Side-chain replacements in a nanobody against a DUF2018 protein

The target is a DUF2018 domain-containing protein from Campylobacterota: MKLFDDDDFMVTSPKENFFAISKTANINIVEMELEKMLERLAVAEKMLEDKGLEEEFDRTYSIMRADVTELENRVNSIFIELVGNIVTQCE

The starting nanobody, numbered sequentially along its chain: QVQLQESGGGLVQAGGSLRLSCAASGRDVAFIIMGWFRQAPGKEREFVAAILWVGSATKYVDSVKGRFTISRDNSKNTVYLEMNSLKPEDTAVYYCGANVIERGPGRPPTMNNYWGQGTQVTVSS

In silico complex, binder last:
Amino acid sequence: MKLFDDDDFMVTSPKENFFAISKTANINIVEMELEKMLERLAVAEKMLEDKGLEEEFDRTYSIMRADVTELENRVNSIFIELVGNIVTQCE
Amino acid sequence: QVQLQESGGGLVQAGGSLRLSCAASGRDVAFIIMGWFRQAPGKEREFVAAILWVGSATKYVDSVKGRFTISRDNSKNTVYLEMNSLKPEDTAVYYCGANVIERGPGRPPTMNNYWGQGTQVTVSS
Repeated sequence: MKLFDDDDFMVTSPKENFFAISKTANINIVEMELEKMLERLAVAEKMLEDKGLEEEFDRTYSIMRADVTELENRVNSIFIELVGNIVTQCE
Repeated sequence: QVQLQESGGGLVQAGGSLRLSCAASGRDVAFIIMGWFRQAPGKEREFVAAILWVGSATKYVDSVKGRFTISRDNSKNTVYLEMNSLKPEDTAVYYCGANVIERGPGRPPTMNNYWGQGTQVTVSS
């Protein structure tokens, strides 16, 4: 676990924090938050299908994978949201 | 917009004990990790101990294991460092640090680090 090696804990990422928290926090809360994320994804995919945007989505995804800066920022924001939700529910 | 206020430092003889406290305040924040660093004169700041704000995980630098204990009181937003069997090499300014998520209505969450001003611990022989 990188967070608890000899590294400076002030040099952590949202992803590292999520995986550290998820190993020791209440498992039911962690699982609930992951399930909610999957539900949101399923709804988003249905909206794309209903609007006929699957091809545009695939193209956009490929573009963002090729230049990862914006994708990484967006993924980090999701990790921040997950960590925040887990921590506030475990308190 | 988090403030960390350390207390409990001072002068103590070798073999003695001190308890440091770090009280945290802020609106619309979730604390993730809190802990302690120290900086001795002429040396780089070094990690001492950290605690996850939820769950049961703690971490210590090898030189303090068995002598120092980190703990937290979530109801007071406070982290503690109980320092026992103190040695002259423990002399340093001790800094409280926190990794937090700041979030509020209508704002995307951000993850930020905060530091206290430090408290001096001096261990005399």

All structures and binding outcomes here come from computation, and none has been measured.

1. Under the nanobody replacements A98V/R103K/P109I/N113D, interaction with the target is predicted to be disfavoured. All four sit in CDR3, where R103 hydrogen-bonds to target N85, P109 rests against target I80 and E81, and N113 holds target M10 by both backbone and side chain. The mutant cannot be placed reliably, so we cannot tell which change matters. The starting design stays the running best.

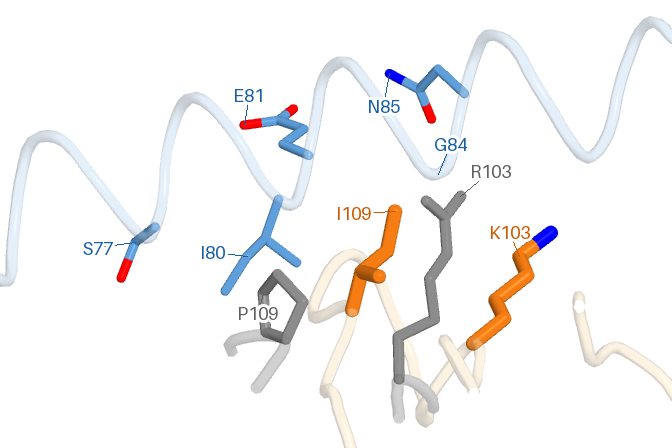
P109I and R103K near target I80, E81 and N85, with old side chains gray, new ones orange and target residues blue. Throughout, dashed lines are the polar contacts of just the one model drawn; the text follows the consensus of the predictions, so the two can differ.

2. Next we evaluate G35L/G55N/S56F, which hurts predicted binding. In CDR2, S56 gives up its hydrogen bonds to target T24, and the phenylalanine finds no lasting partner, although N55 now bonds to that threonine. In CDR1, L35 reaches target M10, while framework F37 loses target D8 and M10. The leucine may simply displace a useful neighbour.

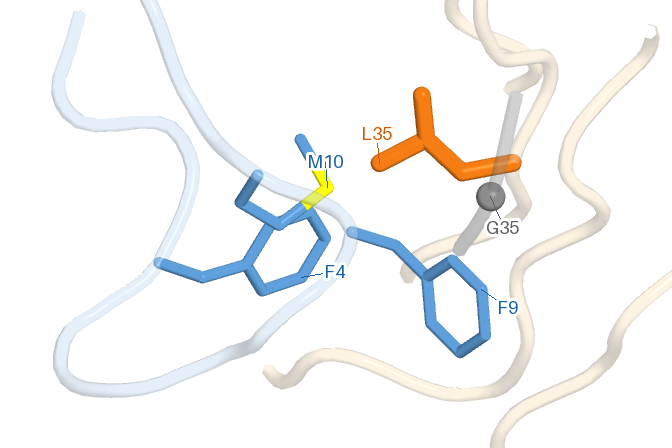
G35L beside target F4, F9 and M10.

3. The I32Y/G97S/I101L/R103F mutant is expected to bind far less avidly than the running best. I32 in CDR1 and I101 in CDR3 normally cover a hydrophobic surface formed by target I21, I80, V83 and V87. Tyrosine could be too bulky there, but without a dependable structure that remains a guess.

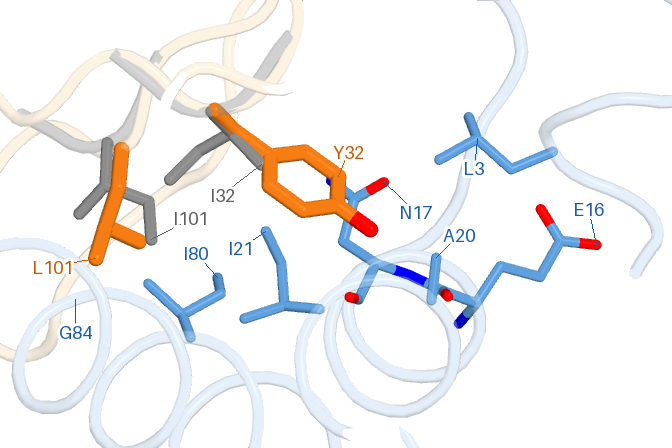
I32Y and I101L, laid onto the earlier design's pose, near target N17, I21 and I80.

4. The short version for G35K/G97D/R103I: worse predicted binding. Both glycines lie at the edge of target F9, and charges may be costly so close to its nonpolar ring. Isoleucine also cannot supply the arginine's hydrogen bond to target N85. Again, no trustworthy pose is available to check these ideas.

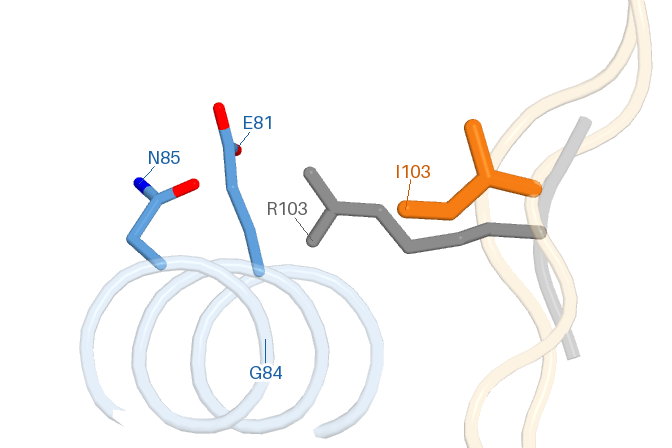
R103I near target E81, G84 and N85.

5. We turn to I33K/N99L. Predicted affinity for the target: improved. In CDR1, K33 keeps the contact with target F9 and adds hydrogen bonds to target N17 and the backbone of target D8. In CDR3, position 99 trades its bond to target N17 for packing against target T12. The two may complement each other, with lysine taking over the polar job while its long carbon chain still lies against the ring. Framework F37 and F47 give up some contact, and V54 gains target A25. Both replacements carry forward.

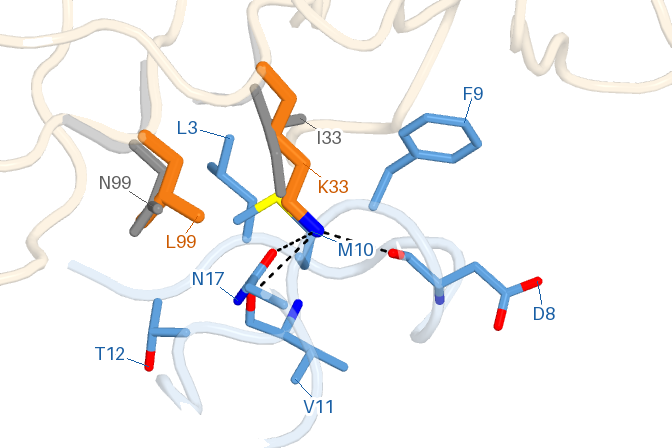
I33K and N99L among target D8, F9, T12 and N17.

6. As far as predicted binding goes, F31I/M111G is strongly detrimental. Position 31 only grazes the target with either side chain. M111 in CDR3, however, spans target P14, N17, I80 and V83, and glycine leaves just a faint touch on target I80. Emptying that space is the likeliest cause, though L99 also loses target T12.

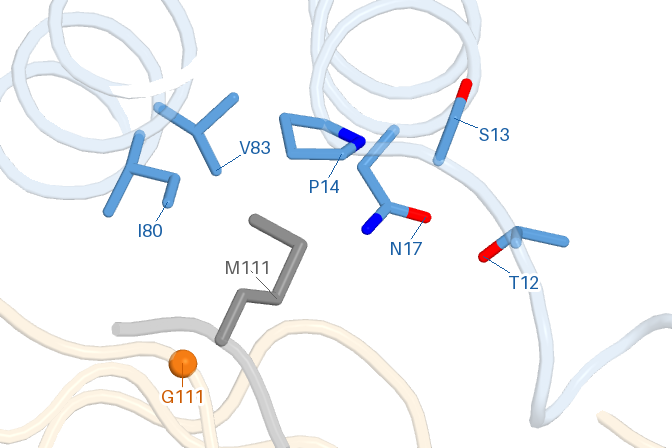
M111G with target P14, N17, I80 and V83.

7. Under L52I/P109Y, the interaction is expected to be disfavoured. L52 in CDR2 leans on target F9 and I21, whereas isoleucine, branched nearer the backbone, makes only glancing contact. Y109 keeps target E81 and gains target G84, but leaves target S77 and I80. R103 also loses its bonds to the target backbone, so the large ring may be unsettling CDR3.

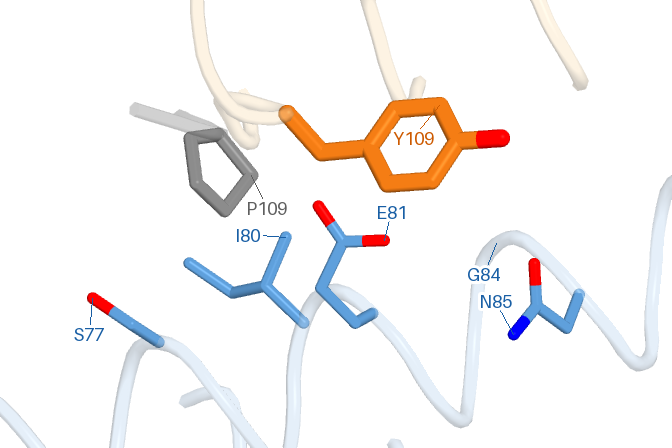
P109Y along target S77, I80, E81 and G84.

8. We evaluate W53L/A57P/I101V/E102V, which helps modelled binding. In CDR2, P57 settles against target T24, which alanine only brushed, and its ring may also stiffen the loop. V101 keeps target I80 but releases target V83, while L53 and V102 make no lasting contact. Elsewhere, A30 gains target V87 and R103 closes onto target N85. We cannot credit any single replacement, and all four enter the running best.

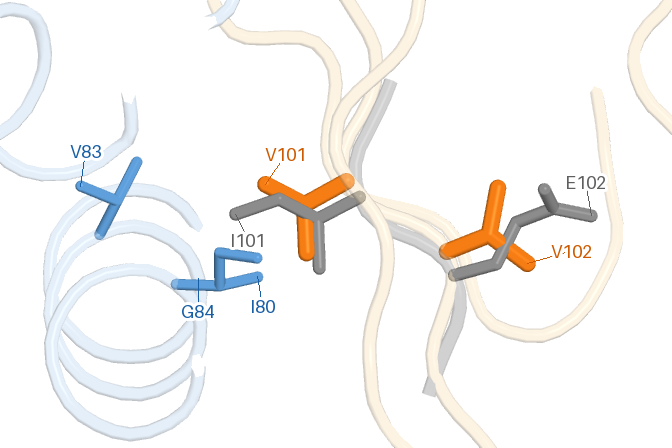
I101V and E102V, shown with target I80, V83 and G84.

9. The K33L/G55N/G97D mutant is predicted to bind less avidly than the running best. L33 meets target L3, F4 and F9, but cannot make lysine's hydrogen bond to the backbone of target D8. D97 brings a charge near target M10, and L99 slips off target T12. Extra hydrophobic contact and a new bond from N55 to the backbone of target T24 apparently do not compensate.

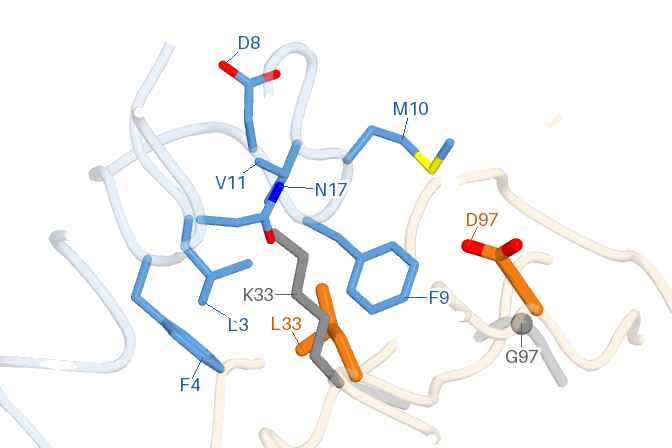
K33L and G97D near target F4, D8, F9 and M10.

10. The short version for V54L/G97Y/N113G: much worse modelled binding. V54 in CDR2 nestles among target I21, A25, V87 and C90, and leucine, despite being larger, loses target I21 and V87. G113 lets go of target M10 altogether. Either loss could outweigh the new contact between Y97 and target F9.

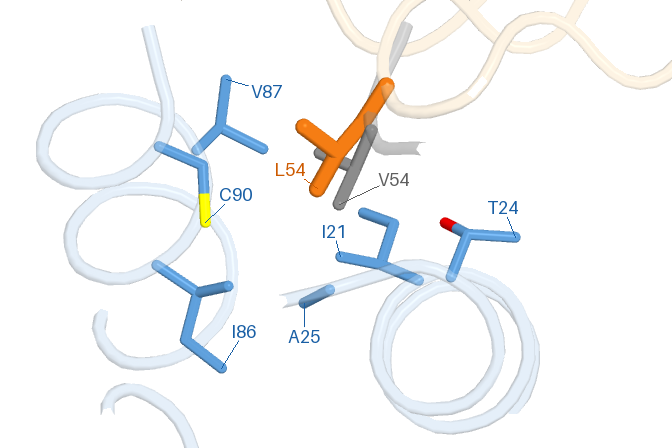
V54L among target I21, A25, V87 and C90.

11. Now I32V/V102E/R103W. Predicted affinity: about the same. V32 keeps target V83 but drops target I21 and V87, and position 102 still has no regular partner. W103 retains contact with target G84, but loses arginine's salt bridge to target E81 and its hydrogen bonds. That polar network may matter less than it appears to, unless the other replacements offset its loss. The running best is unchanged.

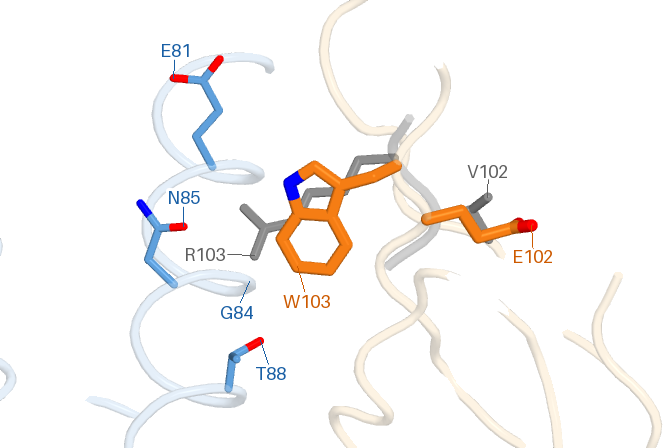
R103W and V102E, shown with target E81, G84 and N85.

12. As far as computed binding goes, V54L/T110D is detrimental. Leucine again loses target V87, which suggests that valine's shape fits better. Position 110 in CDR3 only skims target I80 before and after, and K33 loses its bond to the backbone of target D8. These modest changes do not settle the cause.

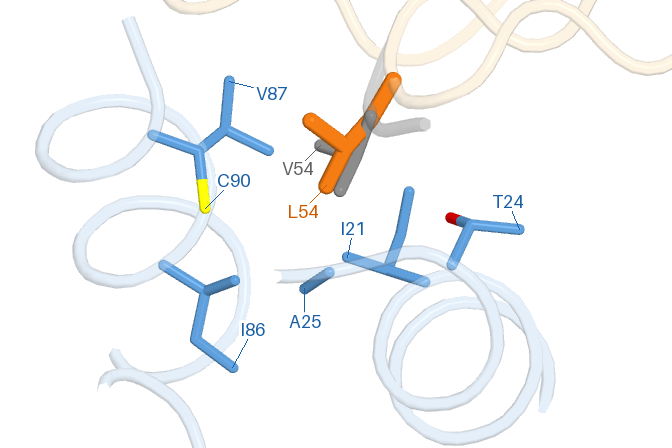
V54L near target I21, T24, V87 and C90.

13. Under D28N/I32V/N113L, the interaction is predicted to be favoured. L113 gives up a hydrogen bond to the backbone of target M10 and instead lies across target F9, M10 and T12. A nonpolar side chain plausibly suits this largely hydrophobic loop. Position 28 in CDR1 stays out of steady contact, V32 again keeps only target V83, and K33 loses its bond to target D8. The leucine is an appealing explanation, but it is not tested alone. All three replacements carry forward.

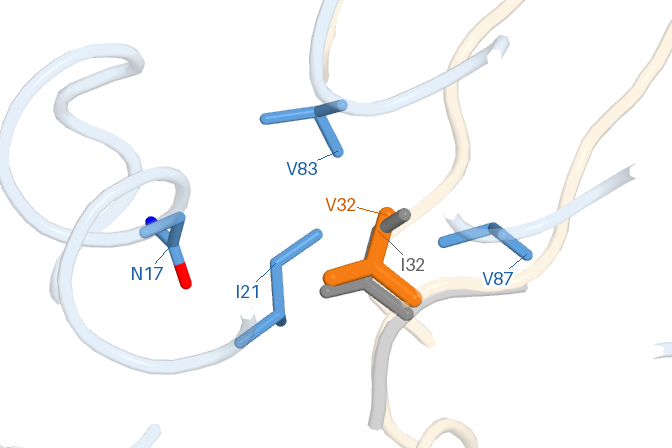
I32V facing target I21, V83 and V87.

14. We evaluate V54I/L99Y/T110F, which badly hurts predicted binding. I54 preserves valine's partners, and F110 stays peripheral. L99 sits against target T12 and N17, whereas tyrosine shifts to target M10 and V11 and bonds to the backbone of target T12. Meanwhile K33 loses its bond to target V11, M111 loses target P14, and P109 loses target S77. The ring may be crowding its neighbours out of place.

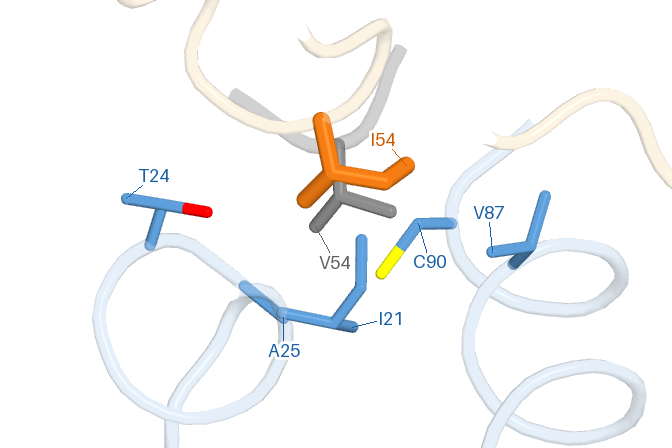
V54I among target I21, A25, V87 and C90.

15. The K33H/P109V/L113Y mutant is expected to bind much less avidly than the running best. K33 bonds to target N17 and the backbone of target V11, and histidine may lack the reach. Tyrosine could also be too large where L113 meets the target loop, and proline's fit against the target helix is at stake too. No credible pose emerges to separate these possibilities.

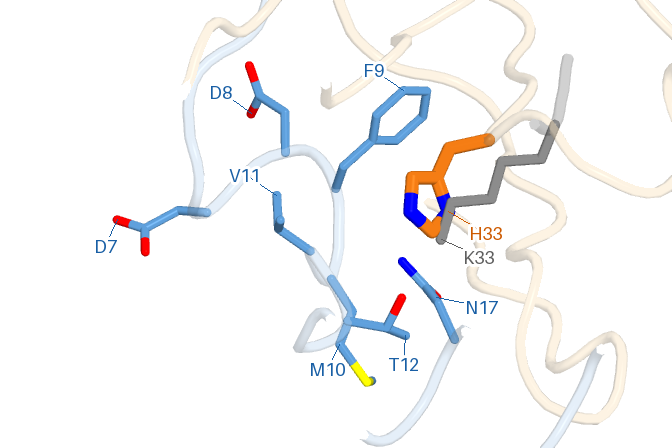
K33H near target F9, V11 and N17.

16. The short version for V32I/L52I/V54I/P57E: far worse predicted binding. I32 regains target I21 and V87, and I52 reaches target F9. But E57 abandons proline's contacts with target F4 and T24, and I54 loses target I21. The whole nanobody shifts, and K33 exchanges its bonds to target V11 and N17 for bonding to target T12. Remodelling CDR2 this much may unseat the binder.

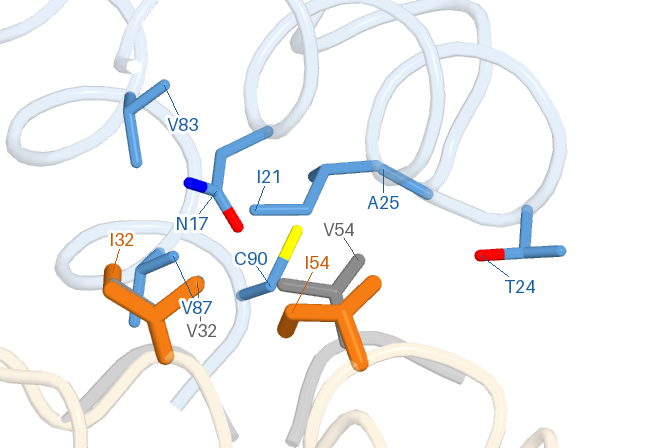
V54I and V32I with target I21, V83, V87 and C90.

17. We turn to A50S/L52P/P109G. Predicted affinity: greatly worsened. Serine puts a hydroxyl where A50, in CDR2, meets target F9. Proline at 52 may distort the backbone, and glycine at 109 removes the ring that rests on target S77, I80 and E81. These are inferences from the old contacts, because the mutant's placement is uncertain.

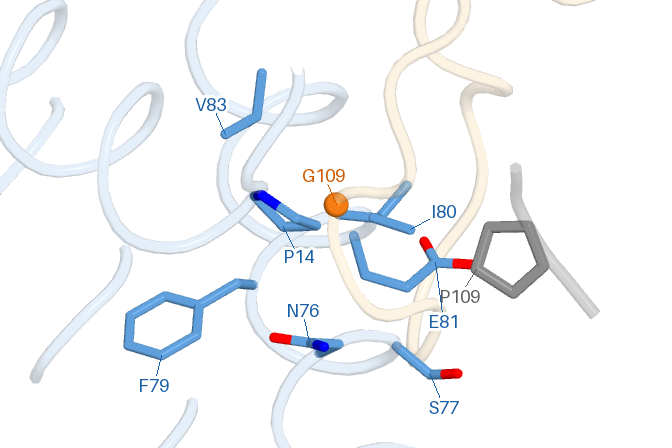
P109G, laid onto the earlier design's pose, near target S77, I80 and E81.

18. As far as modelled binding goes, K33N/V54I/P57I is severely detrimental. Asparagine is polar, but probably too short to link target F9, V11 and N17 as lysine does. The isoleucines alter two CDR2 residues that engage target T24. With no reliable structure, we cannot divide the blame.

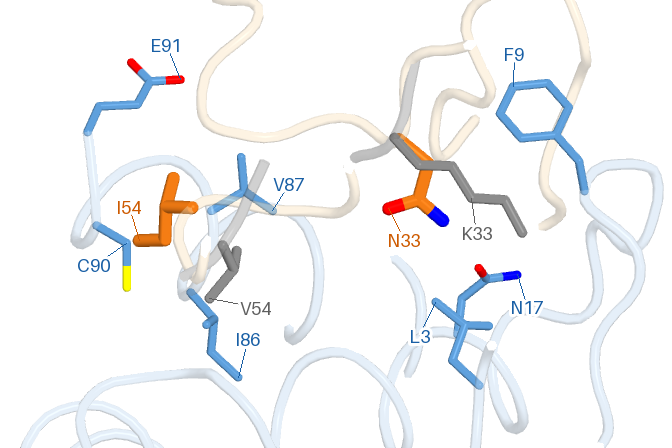
V54I and K33N, laid onto the earlier design's pose, near target F9, N17, V87 and C90.

The overall best is mutant 13, which carries D28N/I32V/I33K/W53L/A57P/N99L/I101V/E102V/N113L. It is predicted to bind far better than the starting design, and its interface is modelled with confidence.

Its sequence: QVQLQESGGGLVQAGGSLRLSCAASGRNVAFVKMGWFRQAPGKEREFVAAILLVGSPTKYVDSVKGRFTISRDNSKNTVYLEMNSLKPEDTAVYYCGALVVVRGPGRPPTMNLYWGQGTQVTVSS

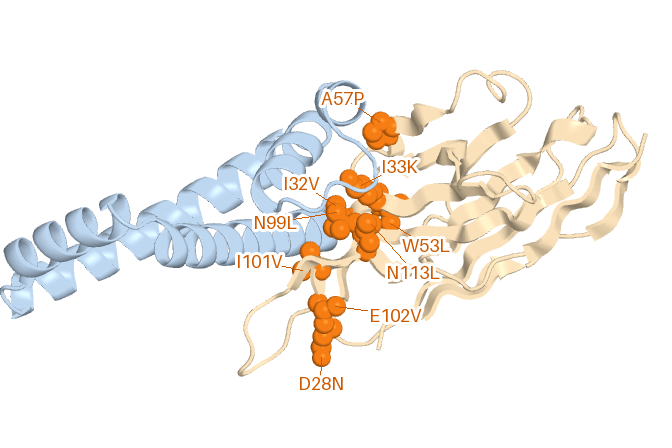
The final complex, with the target pale blue, the nanobody pale orange and side chains that differ from the start as orange spheres.

So what does this target want? At the target loop from F9 to T12, the predictions favour nonpolar cover from nanobody F37, A50, L99, L113 and W115, together with a long hydrogen-bond donor, K33, that reaches both the loop backbone and target N17. Against the helices, they favour compact side chains: V54 among target I21, A25, V87 and C90, P57 on target F4 and T24, V32 on target V83, and V101 and P109 on target I80. The longer, flexible M111 links target P14 and N17 with target I80 and V83. R103 adds polar contacts around target E81 and N85, but may be replaceable.

The predictions disfavour mutants with glycine at nanobody positions 109, 111 or 113, tyrosine at 32, 99, 109 or 113, larger side chains at 35, 54 or 97, or leucine, histidine or asparagine in place of K33. Every mutant combines several replacements, so these preferences are inferred from combinations and are not established for any one position.